# Mutating a nanobody against a Phocaeicola coprocola propeller protein

The target is the two component regulator propeller from Phocaeicola coprocola.

Target sequence: MYIIFILWGCGEKEKTGNLGETKLYFDERLSSISADGDSAFWIGSEAGDIWYMKQRRLQPYNIGADRIYKVVTDSVLSDVRICWIGIRNSGLQKWALGEENVRLVEKYPICNKGCNYSVYDILLTDKKVYVATSQGLYAMSHSEKDSLKLIFLQITVKLHVPVSRLS

Starting nanobody, numbered sequentially along the chain: QVQLQESGGGLVQPGGSLRLSCAASGFTLGDGPNRWYRQAPGEEREFVAFISASGDLINYADSVKGRFTISRDNGKNTLYLQMNSLKPEDTAVYFCVARISDFSLSWGQGTQVTVSS

A model of the two together, with the target as the first chain:
Amino acid sequence: MYIIFILWGCGEKEKTGNLGETKLYFDERLSSISADGDSAFWIGSEAGDIWYMKQRRLQPYNIGADRIYKVVTDSVLSDVRICWIGIRNSGLQKWALGEENVRLVEKYPICNKGCNYSVYDILLTDKKVYVATSQGLYAMSHSEKDSLKLIFLQITVKLHVPVSRLS
Amino acid sequence: QVQLQESGGGLVQPGGSLRLSCAASGFTLGDGPNRWYRQAPGEEREFVAFISASGDLINYADSVKGRFTISRDNGKNTLYLQMNSLKPEDTAVYFCVARISDFSLSWGQGTQVTVSS
């Protein structure tokens, strides 16, 4: 059983005269929290569940996965969030997360043989998607129709994530 | 009140089959997603299989894909895991897991599966 204290937009509860706290009670182990702008958060669990917190409203998404390490919003269209998700032993995946359904958009393998890998962190820029994995640091174009490519065999940047050098 | 009760575990030879059952009481399995997890001694719990509330989304861990099948009988309020082509590495305690609210999972007590020659 986990109890997590979540502060909305850095000190949101400071706006009340009674300075209450918002308690979110989760009866499962949580594995990640990721900011989405200044006022929203992604929450992931060890059971592969995902929640989106905004304006004191929590939206669950059940995608059927292993431990969630990172969720990043790519874009929003008509209340559907297109998200990059980093998963234990299931790699980088893109999902469409709507209020009534969820849909896998794409999986991003890093080899032709069924090599399982974990994604610990994801950094989106305007041009690139950078992915910290159990098999090294990978990147691809943020534009469509690209694949993950290993970008560091000689690591000169410390990302403070576990990185496997042999696969 | 809310209860999950697994059955069907046991000792089986490599290559054999078992069917696990998980009967739910105090709530409706099909109102939320359901899962199977397993845990071998000294290991972390490991995802095995998932079925959504609607049944339209089904996922498996890569290690069991093609050998295991998750299903649910809503009329019997029971979740199943058909395990075929069992290997020694499938030896574990298997847990039935159901989402009973937006914030809560219910876990069964677990059933031992042992695959040994």

Every structure and binding outcome here is a computed prediction, and none has been measured.

## 1. Positions 35 and 104

The first trial combines R to D at position 35, in CDR1, with S to G at position 104, in CDR3. R35 forms a salt bridge with target D49, while S104 only grazes target D27. Compared with the starting design, our baseline, the variant shows a large loss of predicted affinity. It has no reliable pose. An acid facing D49 is a likely culprit, though the glycine may contribute.

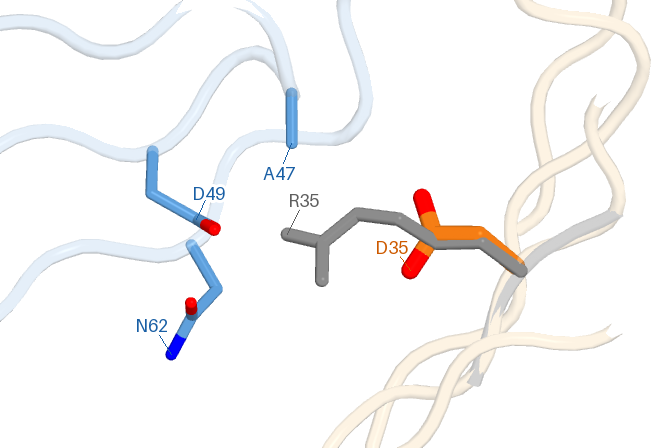
R to D at position 35, laid onto the earlier design's pose near target A47, D49 and N62, with the old side chain gray, the new one orange and the target's residues blue. The close-ups each come from a single predicted structure, whose polar contacts are dashed; the discussion ignores those that don't recur across predictions.

## 2. Position 99

Next is R to P at position 99, in CDR3, where the arginine pairs with target E28 and D49. In the model, this leaves the nanobody much worse at binding, and its placement becomes uncertain. Proline removes the charge and constrains the backbone, and either could be responsible.

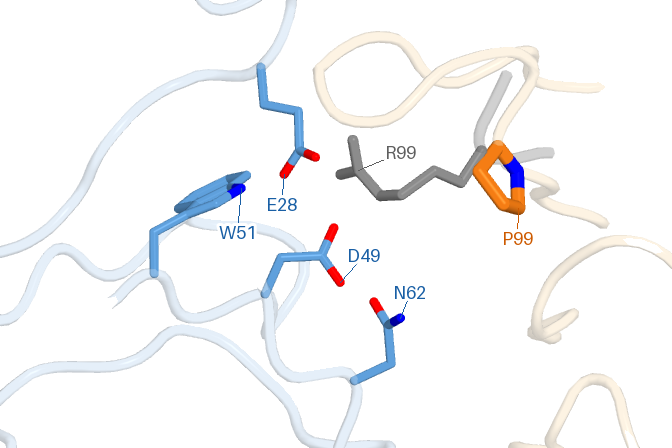
R to P at position 99, with target E28, D49, W51 and N62.

## 3. Positions 50 and 103

This trial pairs F to T at position 50, in CDR2, with F to I at position 103, in CDR3. F50 lies across target N62, I63 and G64. F103 rests against target F26 and L58, with a backbone-to-backbone hydrogen bond to D27. Together the mutations severely undermine the predicted interaction, and no convincing complex emerges. Losing aromatic surface may explain it, but we cannot apportion the damage.

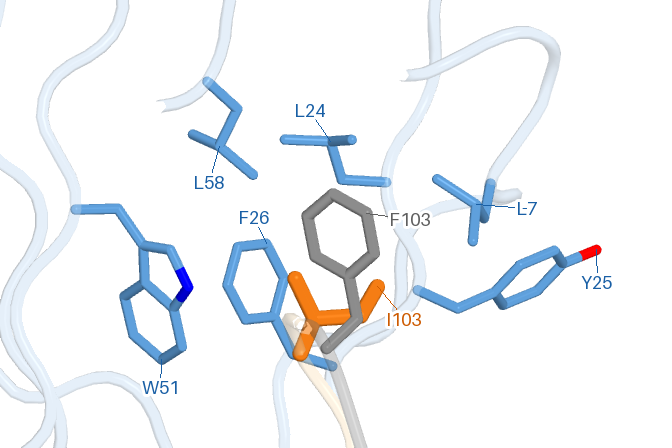
F to I at position 103, with target L24, Y25, F26, W51 and L58.

## 4. Position 105

Here we have L to R at position 105, in CDR3, where the leucine leans on target E28. The variant is predicted to bind less tightly than the baseline. A positive charge beside an acid looks reasonable on paper, but there is no trustworthy pose to show what the arginine does.

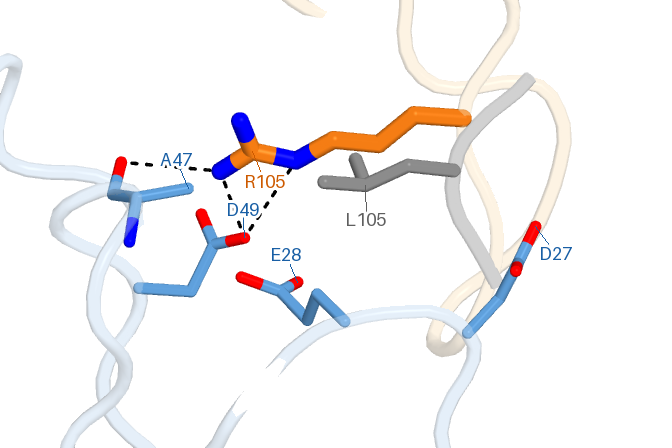
L to R at position 105, with target D27, E28, A47 and D49.

## 5. Position 50

F to Q at position 50 replaces the ring covering the target loop from N62 to G64. The modelled variant binds far less favorably than the baseline, with no well-defined docking. Changing this position alone is therefore enough to disrupt the model. Presumably the loop suits a broad, flat, nonpolar partner better than a flexible amide.

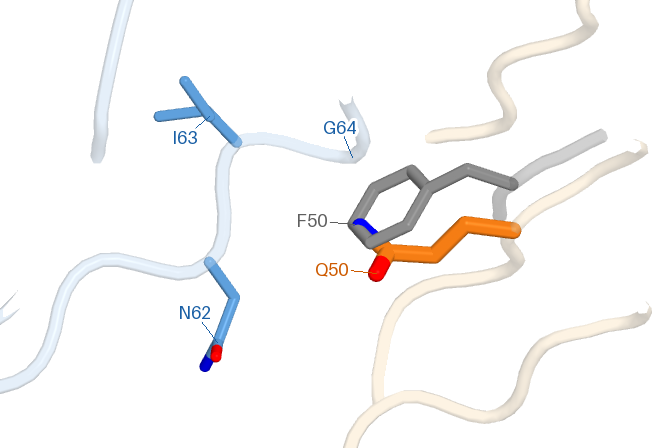
F to Q at position 50, with target N62, I63 and G64.

## 6. Position 57

The mutation is L to W at position 57, in CDR2, where the leucine touches target W95. Relative to the baseline, predicted affinity is essentially unchanged. The tryptophan keeps W95, reaches target L104 and hydrogen-bonds to the backbone of I63. There seems to be room for a large ring, but the added contacts bring no clear benefit, so leucine stays.

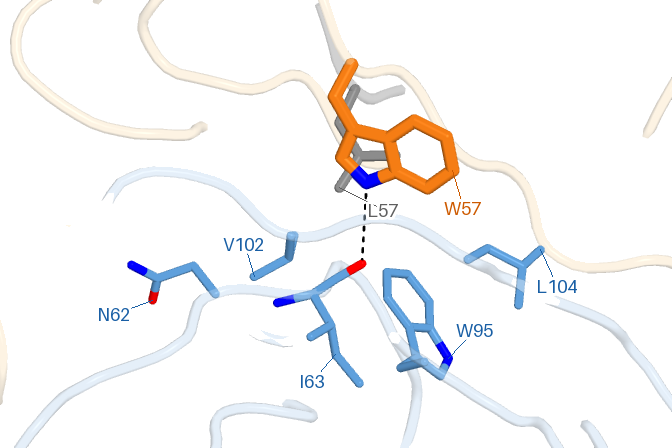
L to W at position 57, with target N62, I63, W95, V102 and L104.

## 7. Position 105

L to Y at position 105 swaps out the leucine beside target E28. In the model, the nanobody becomes much worse at binding and cannot be placed with any assurance. Tyrosine, like arginine, is larger and more polar than leucine, which may matter, but we have no contacts to check that against.

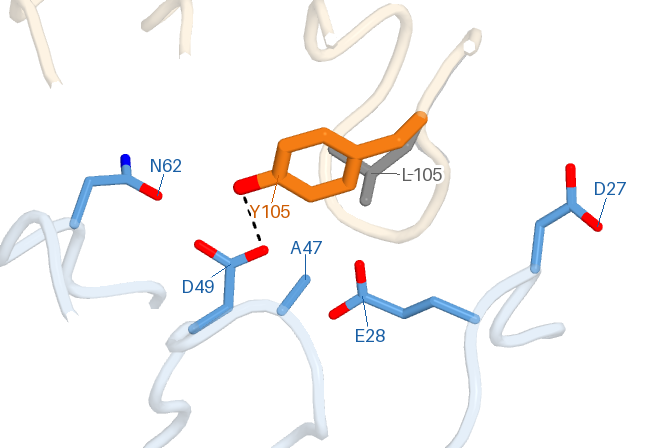
L to Y at position 105, with target D27, E28, A47, D49 and N62.

## 8. Position 103

Now comes F to L at position 103, whose ring contacts target F26 and L58 while its backbone bonds to D27. This reinforces the predicted interaction, and the variant becomes the baseline. Leucine keeps the backbone bond and F26, giving up L58 for L24 and Y25. A smaller, more flexible hydrophobic side chain may settle more comfortably against this loop.

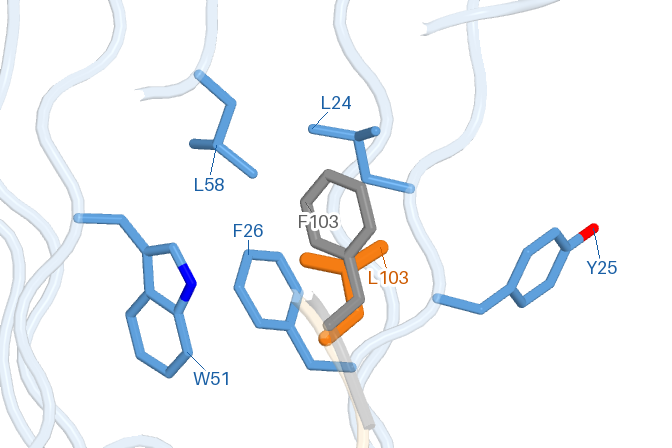
F to L at position 103, with target L24, Y25, F26, W51 and L58.

## 9. Position 104

With L103 in place, the trial is S to E at position 104, where the serine just brushes target D27. The variant is expected to bind less tightly than the baseline. Glutamate makes fuller contact with D27, and binder L103 picks up target L58, but negative charges now sit close together. Their repulsion probably outweighs the added packing.

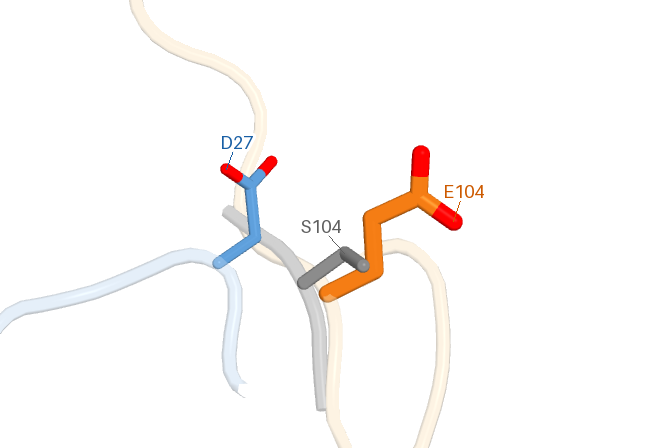
S to E at position 104, with target D27.

## 10. Position 35

R to Q at position 35 changes the residue that pairs with target D49. In the computed complex, the variant binds far less favorably than the baseline. Glutamine only skims target A47, and the salt bridge is gone. Binder L57 also loses a contact with target I63, and R99 a hydrogen bond to target N62. Polarity alone seems a poor substitute for positive charge here.

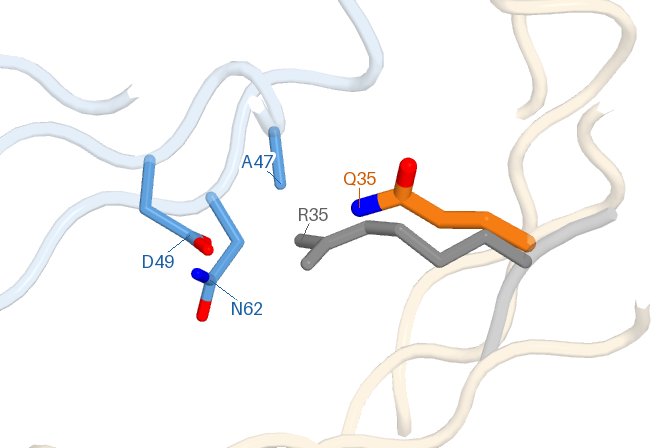
R to Q at position 35, with target A47, D49 and N62.

## 11. Positions 35 and 104

This trial combines R to K at position 35 with S to H at position 104, replacing the partner of target D49 and the serine at the edge of target D27. Compared with the baseline, the variant shows a gain in predicted affinity, and both mutations are carried forward.

K35 preserves the salt bridge and adds a hydrogen bond to the backbone of target A47. H104 sits against D27 and hydrogen-bonds to it. Binder L103 gains target L58, while R99 loses its bond to target N62. Both new side chains suit acidic partners, and we cannot credit either separately.

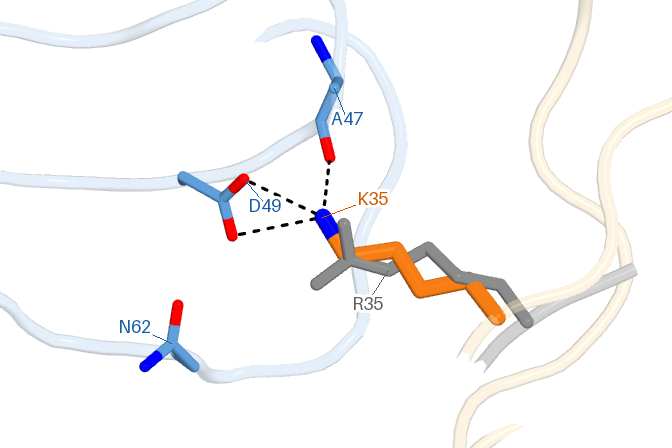
R to K at position 35, with target A47, D49 and N62.

## 12. Position 101

S to R at position 101 alters a CDR3 residue with no persistent target contact. In the model, the nanobody is no better or worse at binding, so serine stays. Arginine finds no lasting partner either. Binder D102 loses its contacts with target W51 and P60, and L103 loses target L58, but the contacts do not explain why this costs so little.

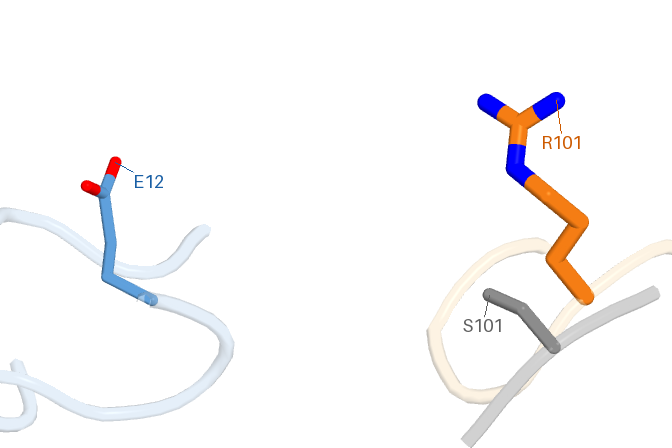
S to R at position 101, with target E12.

## 13. Position 33

Next is P to T at position 33, in CDR1, where the proline rests against target N62. The predicted interaction is largely undisturbed, and the baseline keeps proline. Threonine makes the same contact, suggesting that either compact side chain will serve. Elsewhere, a salt bridge between binder D62 and target K107 disappears at no evident cost.

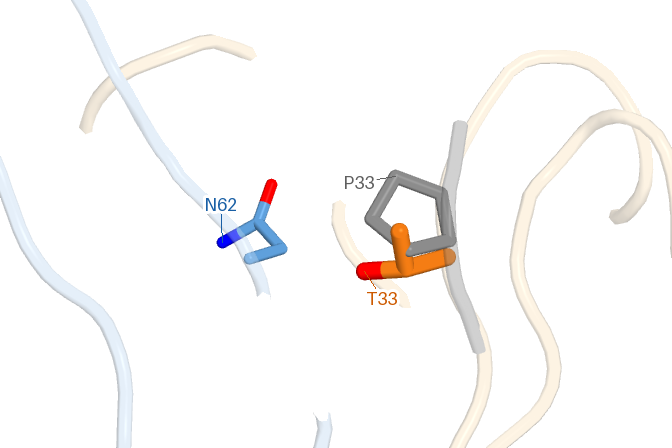
P to T at position 33, with target N62.

## 14. Position 104

H to Y at position 104 replaces the histidine that touches and hydrogen-bonds to target D27. The variant is predicted to bind much less tightly than the baseline. Tyrosine still touches D27 but makes no hydrogen bond to it, and binder R99 regaining its bond to target N62 does not compensate. Histidine probably offers a donor at the right distance, whereas the longer tyrosine adds bulk without satisfying the acid.

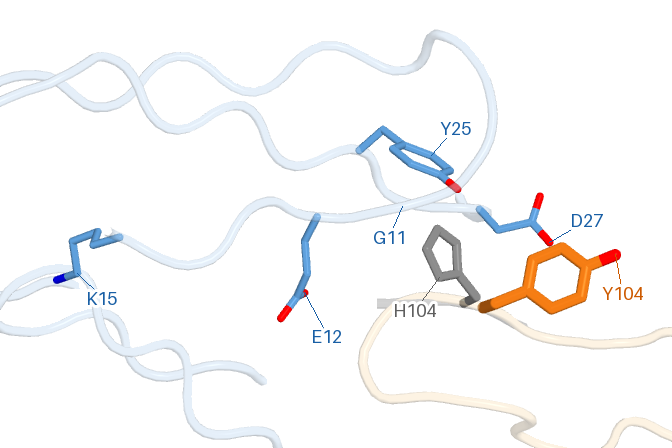
H to Y at position 104, with target E12, K15, Y25 and D27.

## 15. Positions 35 and 57

Here K to Y at position 35 comes with L to F at position 57. K35 bonds to target D49 and the A47 backbone, while L57 touches target I63 and W95. The modelled variant binds far less favorably than the baseline.

Y35 contacts and hydrogen-bonds to D49, but the salt bridge and the A47 bond are lost. F57 keeps the leucine's partners and adds target V102, while binder N59 slips off target G64. Since position 57 tolerated tryptophan and position 35 fared badly with glutamine, the missing charge is the likelier cause, though this trial does not isolate it.

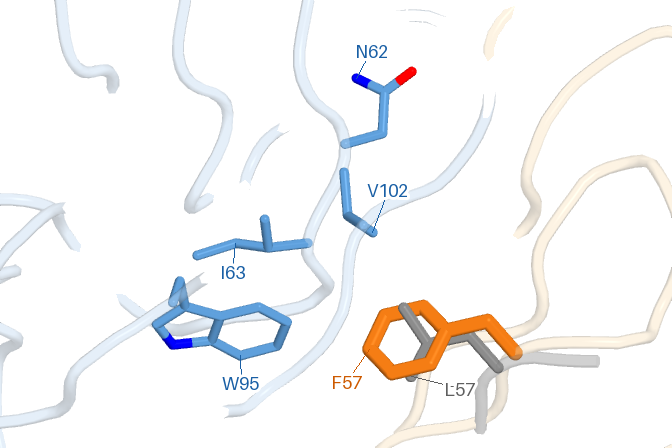
L to F at position 57, with target N62, I63, W95 and V102.

## 16. Positions 100 and 105

Both mutations are in CDR3: I to W at position 100, which has no lasting target contact, and L to V at position 105, beside target E28. Against the baseline, the variant shows a large loss of predicted affinity.

W100 finds no stable partner. V105 touches target D27 and E28 and bonds to D27 through its backbone, and R99 recovers its bond to target N62. However, binder L103 loses its backbone bond to D27, and binder D62 its salt bridge with target K107. Either mutation could have shifted CDR3 out of position.

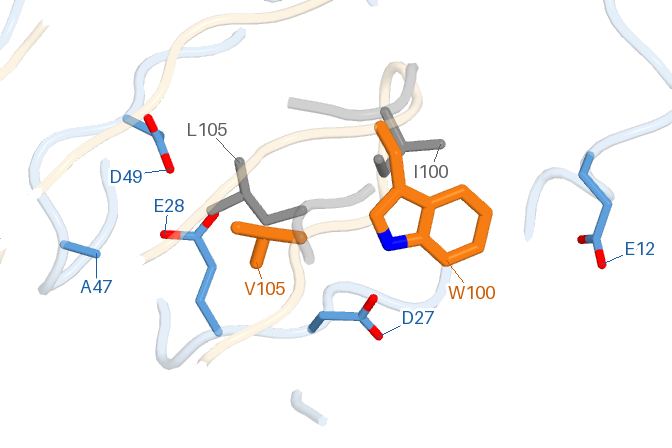
L to V at position 105 and I to W at position 100, with target E12, D27, E28, A47 and D49.

## 17. Position 102

The mutation is D to I at position 102, in CDR3. The aspartate lies against target P60, and its backbone hydrogen-bonds to target W51. In the model, the change leaves the nanobody better at binding, and this becomes the baseline. Isoleucine keeps those contacts and takes over target L58 from binder L103. The patch is nonpolar, so a hydrophobic side chain probably suits it better than a carboxylate that must shed water.

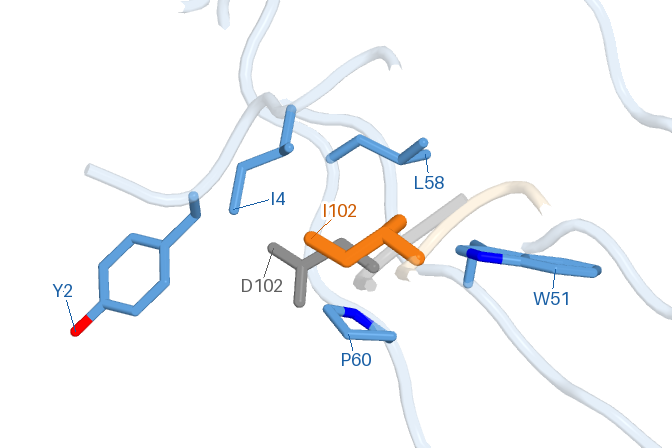
D to I at position 102, with target Y2, I4, W51, L58 and P60.

## 18. Position 105

L to K at position 105 replaces a leucine that touches target E28 and, in this baseline, bonds to D27 through its backbone. The predicted interaction is undermined, so leucine stays. Lysine keeps the backbone bond and forms salt bridges with E28 and D49, while binder Y37 loses a hydrogen bond to the backbone of target A65. Binder K35 and R99 already serve these acids, so another positive charge may add little in exchange for the leucine's nonpolar surface.

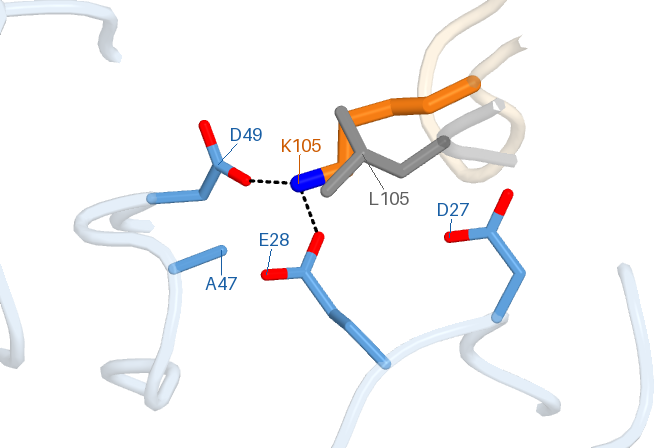
L to K at position 105, with target D27, E28, A47 and D49.

## What the target wants from a binder

The best design is the one from trial 17, carrying R to K at position 35, D to I at position 102, F to L at position 103 and S to H at position 104. It is predicted to bind far better than the start, with a confidently modelled interface.

Final sequence: QVQLQESGGGLVQPGGSLRLSCAASGFTLGDGPNKWYRQAPGEEREFVAFISASGDLINYADSVKGRFTISRDNGKNTLYLQMNSLKPEDTAVYFCVARISILHLSWGQGTQVTVSS

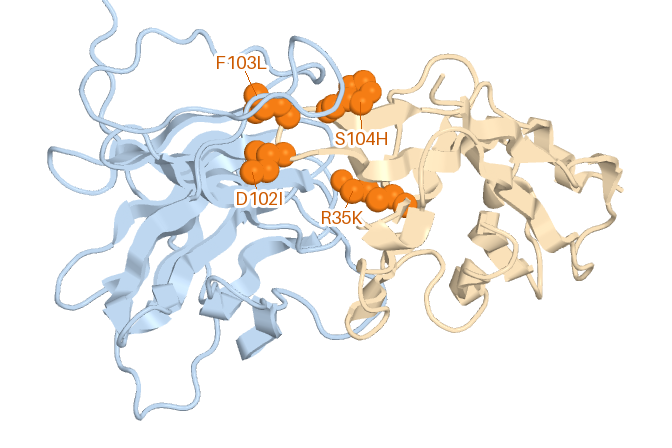
The whole final complex, with the target pale blue, the binder pale orange and the side chains that differ from the start as orange spheres.

The predictions favor positive charge at binder positions 35 and 99, facing the acidic patch of target D49 and E28. They favor a hydrophobic pair in CDR3, with I102 against target L58 and P60 and L103 against F26, held by backbone bonds to W51 and D27. Next to them, histidine at 104 suits target D27, and leucine at 105 beats every replacement tried.

In CDR2, the models favor keeping F50 over the target loop from N62 to G64. The framework also contributes, though it was never varied: Y37 and F47 meet target A47 and G64 to D66, and E44 pairs with target R67 and R88. Positions 33, 57 and 101 each tolerate a substitution without predicted gain.

The predictions argue against neutralizing position 35, proline at 99, a polar replacement for F50, glutamate or tyrosine at 104, and basic residues or tyrosine at 105. On this surface, a new contact or even a new salt bridge does not by itself mean tighter predicted binding.